The target is a DUF302 domain-containing protein from Actinomycetota.

Target sequence: MEFTIAADLPIPYDEAVTRTRAGLADAGFGVLTEIDIKATLKKKLDVDVAPKIILGACQPSFAHAALQADPRIAVIMPCNVVVSANGEAGSRIEILDPGTMEKFTGAAELGPIAADARARLTDMLDSLVTGAGA

Starting nanobody (VHH), numbered sequentially along the chain: QVQLQESGGGLVQAGGSLRLSCAVSGSTSGIDFYGWYRQAPGKQREFVASIDRKDQTYYRDSVKGRFTISRDNAKNTVYLQMNSLKPEDTAVYYCNAFIARVGLGARNIHYWGQGTQVTVSS

All structures and binding outcomes described here are computed predictions, not measurements.

## Variant 1: D52N

In the starting design, the first reference, binder D52 in CDR2 forms a salt bridge with target R19. Replacing it with asparagine is predicted to boost binding, and this variant becomes the reference. N52 only grazes target V129, T130 and G131, while binder F33 gains target V129 and binder L104 loses target I5. The salt bridge appears dispensable, though the contacts do not clearly explain the gain.

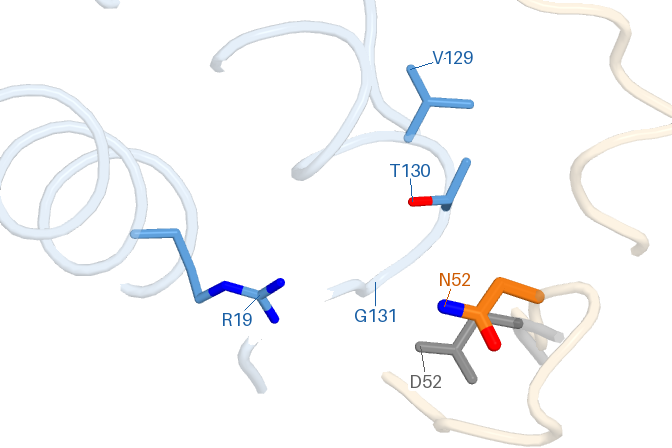
D52N near target R19, V129, T130 and G131, with the old side chain gray, the new one orange and target residues blue. Each close-up shows one of several predicted models, with close polar atoms joined by dashes; the text counts only contacts that most of the models share.

## Variant 2: S50M/V102T

Binder S50 in CDR2 lies against target P10 and hydrogen-bonds to its backbone, while V102 in CDR3 rests on the target helix at L125 and D126. The pair gives a large predicted loss, and the binder cannot be placed reliably. Methionine removes the hydroxyl at 50 and threonine adds polarity beside a leucine; either could be responsible.

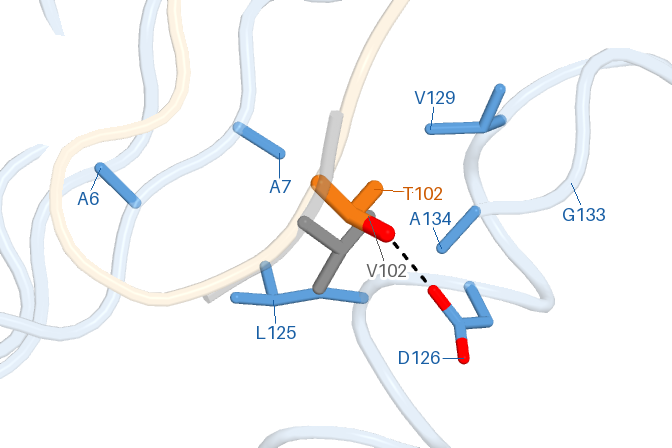
V102T with target A6, A7, L125, D126 and V129.

## Variant 3: F33M/V102A

Binder F33 in CDR1 covers target L9, P10, I11 and V129, and V102 meets target L125 and D126. Predicted affinity is far lower, with no dependable docked structure. Both substitutions probably give up hydrophobic contact, one by removing a ring and the other by shortening the side chain.

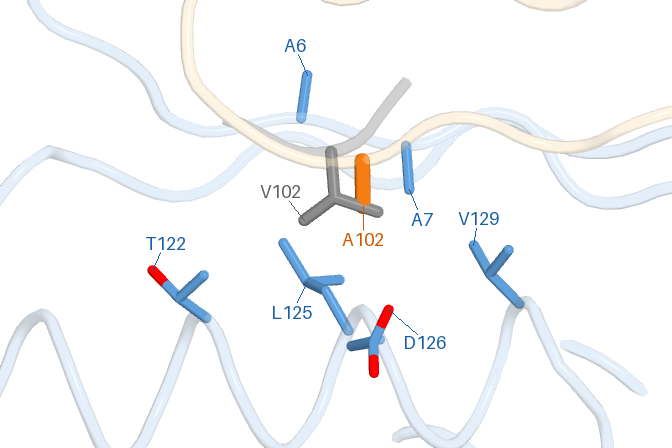
V102A beside target A7, T122, L125, D126 and V129.

## Variant 4: Y58V

Binder Y58 in CDR2 lies across target I11, P12 and E15 and hydrogen-bonds to R19. With valine, the modelled interaction gets much weaker and the binding position becomes uncertain. A short, branched side chain probably cannot span the surface that the ring covers.

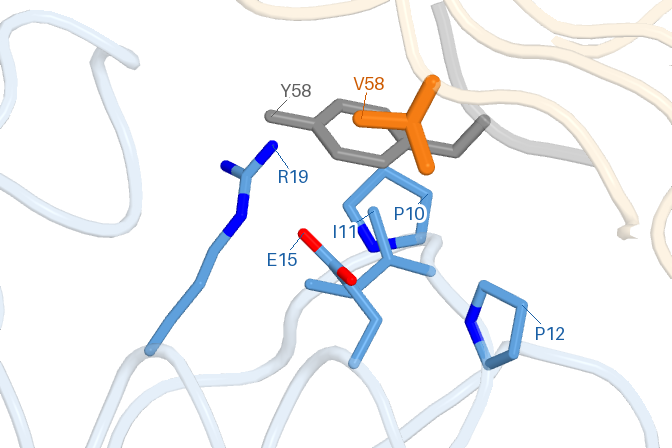
Y58V with target I11, P12, E15 and R19.

## Variant 5: N52S/K54V

In CDR2, binder N52 brushes target V129 to G131, and K54 leans on G131 in the C-terminal tail. Predicted binding is sharply reduced, and no trustworthy complex emerges. These modest contacts hardly account for so large an effect, which cannot be assigned to either substitution.

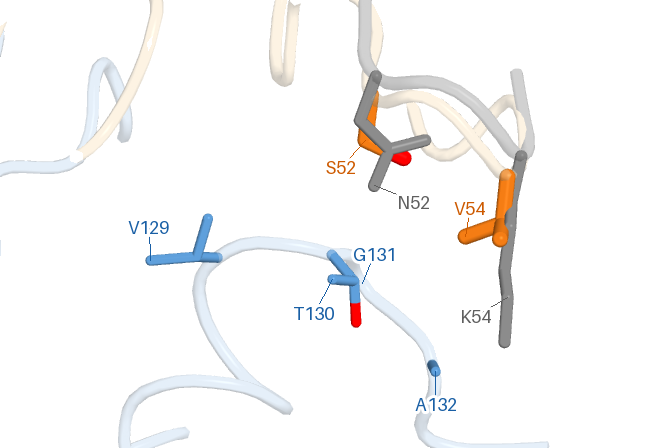
N52S/K54V near target V129, T130, G131 and A132.

## Variant 6: V102W/G103L

Binder V102 contacts target L125 and D126, and its neighbor G103 forms a backbone-to-backbone hydrogen bond with A6 in a target strand. Together, the substitutions are predicted to diminish binding greatly, leaving the binder's placement unresolved. The added bulk may keep CDR3 from lying close to the strand and helix.

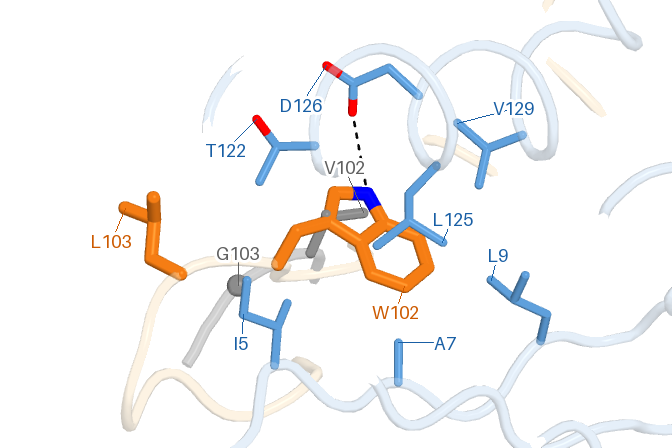
V102W/G103L with target I5, A7, L9, L125 and D126.

## Variant 7: Y59F/V102F

Binder Y59 in CDR2 makes only glancing contact with target P12, whereas V102 sits against target L125 and D126. The result is a large predicted loss without a reliable binding mode. Crowding at 102 is plausible, although losing the Y59 hydroxyl could also contribute.

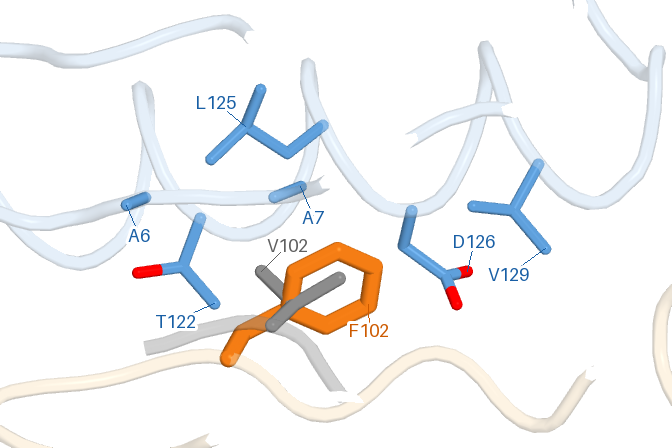
V102F beside target A7, T122, L125 and D126.

## Variant 8: L104H/G105S

In CDR3, binder L104 touches target D97, and the G105 backbone hydrogen-bonds to target E2 and T4. Predicted affinity is higher, so both substitutions are carried forward. H104 contacts target E2 and D97 and hydrogen-bonds to the T4 backbone, while S105 has no persistent partner. A polar residue may suit these acidic surroundings better than leucine, but the two changes are not separated.

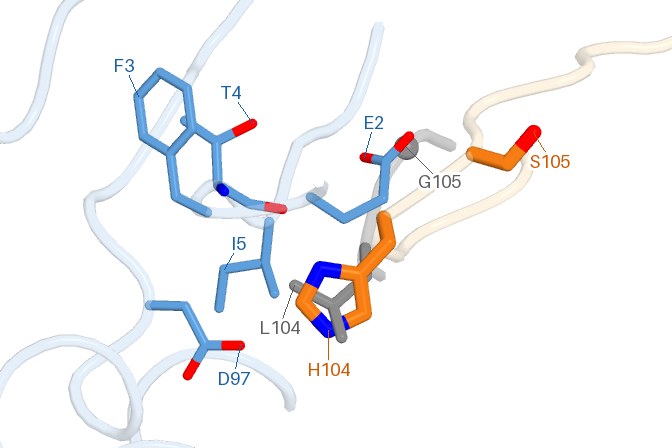
L104H/G105S with target E2, T4, I5 and D97.

## Variant 9: Y58W/G103A

Binder Y58 covers target I11, P12, E15 and R19, hydrogen-bonding to the last, and G103 pairs with the target A6 backbone. The modelled interaction gets far weaker, with no credible placement. Tryptophan may be too large, or even a methyl group at 103 may disturb a backbone conformation that glycine allows.

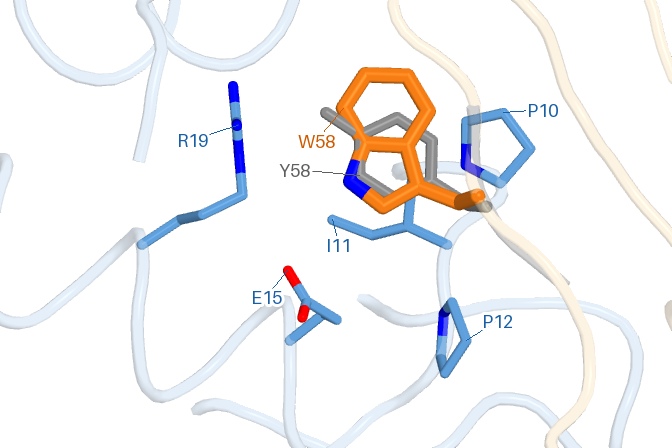
Y58W with target I11, P12, E15 and R19.

## Variant 10: K54R/Y58F

Binder K54 rests on target G131, and Y58 spans target I11, P12, E15 and R19, with a hydrogen bond to R19. This pair yields a predicted gain and becomes the reference. R54 reaches target A132 as well as G131, and F58 keeps I11, E15 and R19 without the hydrogen bond. The ring at 58 appears to matter more than its hydroxyl, although the gain could come from either substitution.

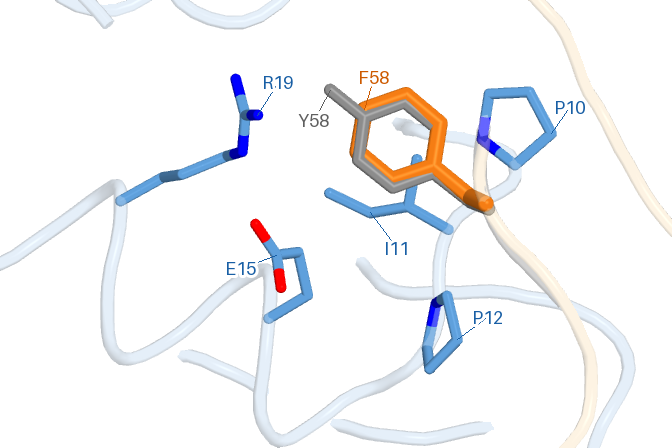
Y58F beside target I11, P12, E15 and R19.

## Variant 11: F33V/S50T

Binder F33 contacts target L9, P10, I11 and V129, while S50 touches P10 and hydrogen-bonds to its backbone. Predicted binding is greatly reduced, and the complex is too uncertain to interpret. Valine may leave the hydrophobic patch underfilled, or threonine's extra methyl may crowd P10.

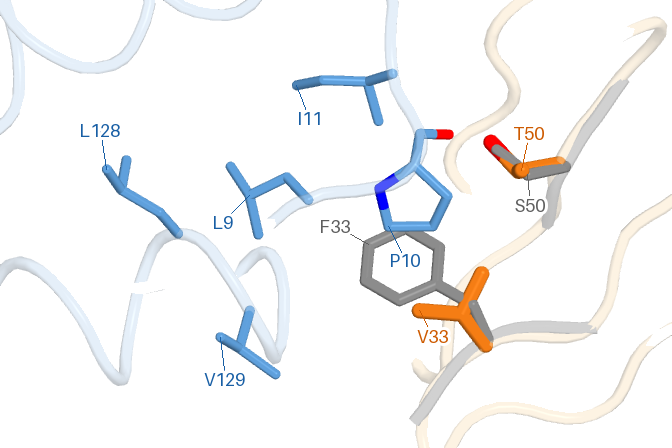
F33V/S50T laid onto the earlier design's pose, with target L9, P10, I11 and V129.

## Variant 12: N108R

Binder N108 in CDR3 lies against target D8 and hydrogen-bonds to it. Arginine here is predicted to diminish binding markedly. R108 forms a salt bridge with D8 but also approaches target R92, and repulsion between these positive charges may outweigh the new pairing. Elsewhere, binder H104 gains a hydrogen bond to target D97, and binder Q56 loses one to the target G131 backbone.

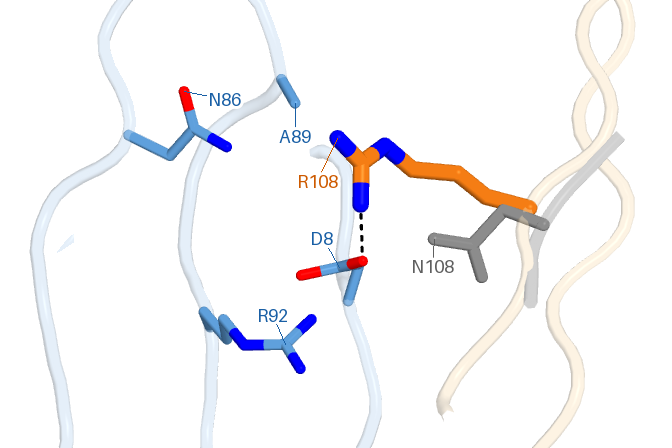
N108R with target D8, N86, A89 and R92.

## Variant 13: F58I

Binder F58 lies on target I11, E15 and R19. With isoleucine, predicted affinity is much lower and the binder has no well-defined position. As with valine, hydrophobicity alone seems insufficient, suggesting that this surface favors a flat ring.

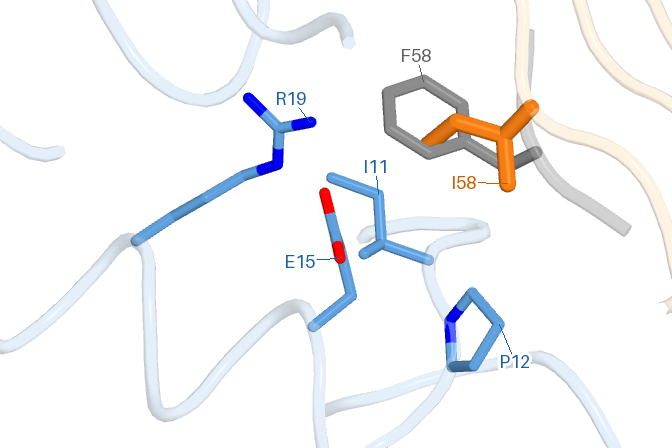
F58I with target I11, P12, E15 and R19.

## Variant 14: H104N/S105A

Binder H104 contacts target E2 and hydrogen-bonds to the T4 backbone, while S105 just brushes target R92. Predicted binding is essentially unchanged, and the reference is retained. N104 only skims target E2, and A105 makes no lasting contact. The earlier gain at these positions therefore seems not to require histidine or serine specifically.

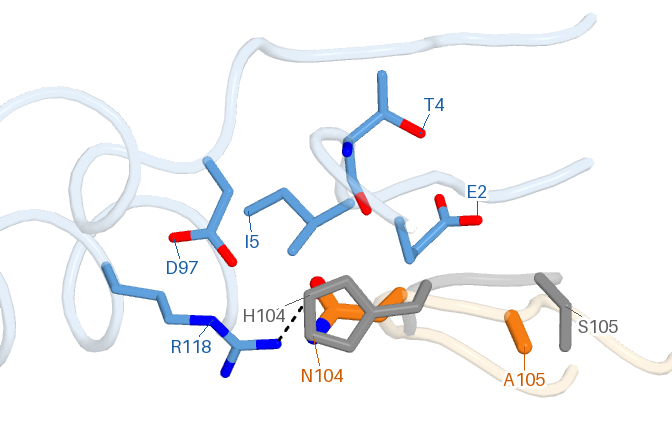
H104N/S105A near target E2, T4, I5 and D97.

## Variant 15: R54V/V102Y

Binder R54 touches target G131 and A132, and V102 touches target L125 and D126. A large predicted loss follows. V54 keeps only G131, while Y102 contacts A7 and hydrogen-bonds to D126 but leaves L125. Binder F33 also loses target L9, and binder Q56 loses its hydrogen bond to G131. The new polar contact probably cannot offset the lost packing, though the responsible substitution is unclear.

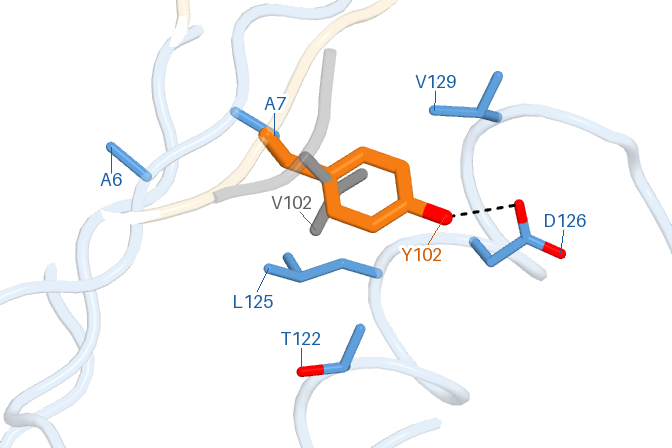
V102Y with target A7, T122, L125 and D126.

## Variant 16: F33I/N108K

Binder F33 covers target L9, P10, I11 and V129, and N108 hydrogen-bonds to target D8. The modelled interaction gets much weaker, and no reliable arrangement is found. Isoleucine may cover the patch less well than a ring, and lysine could meet the repulsion from target R92 suspected for arginine.

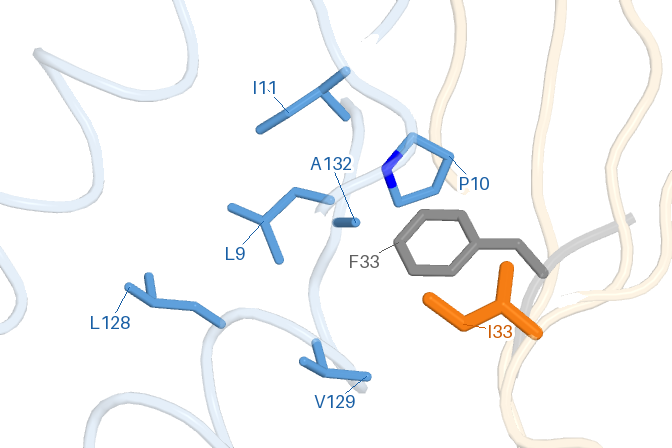
F33I beside target L9, P10, I11 and V129.

## Final design and target preferences

The best design is variant 10, which carries D52N/K54R/Y58F/L104H/G105S. Its interface is modelled with confidence, and its predicted binding is greatly improved over the start.

Final sequence: QVQLQESGGGLVQAGGSLRLSCAVSGSTSGIDFYGWYRQAPGKQREFVASINRRDQTFYRDSVKGRFTISRDNAKNTVYLQMNSLKPEDTAVYYCNAFIARVGHSARNIHYWGQGTQVTVSS

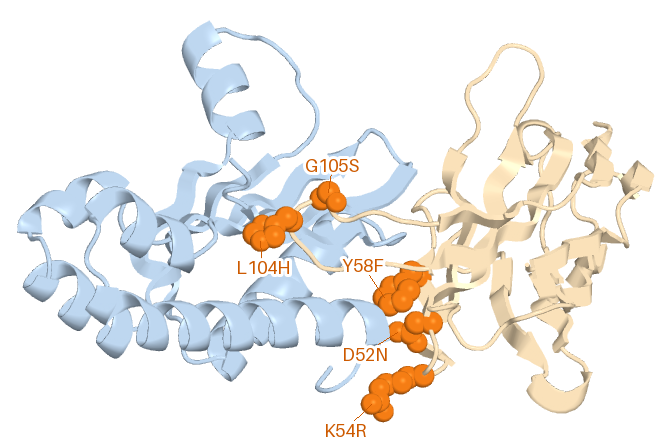
The whole final complex, with the target pale blue, the binder pale orange and side chains that differ from the start as orange spheres.

The predictions favor nonpolar coverage of the target's L9 to P12 segment and the helix bearing L125 and V129. Binder F33 bridges these regions, supported by F47 and F98 at P10, D32 and A100 at V129, and V102 at L125. Every variant replacing F33 or V102 fares much worse, although each also carries a second substitution. The evidence is clearer at binder position 58, which favors phenylalanine or tyrosine over branched aliphatic residues against target I11, E15 and R19.

Among polar contacts, the predictions favor keeping small binder residues at the target backbone, S50 at P10 and G103 at A6, again on evidence from paired substitutions. Neutral binder N108 is preferred beside target D8, and neutral N52 is preferred to aspartate. A long, basic side chain at binder position 54 appears to suit the target's tail, while 104 and 105 allow some variation. The changes to avoid are losing the rings at 33 and 58, resizing 102, enlarging 50 or 103, and placing a positive charge at 108 near target R92.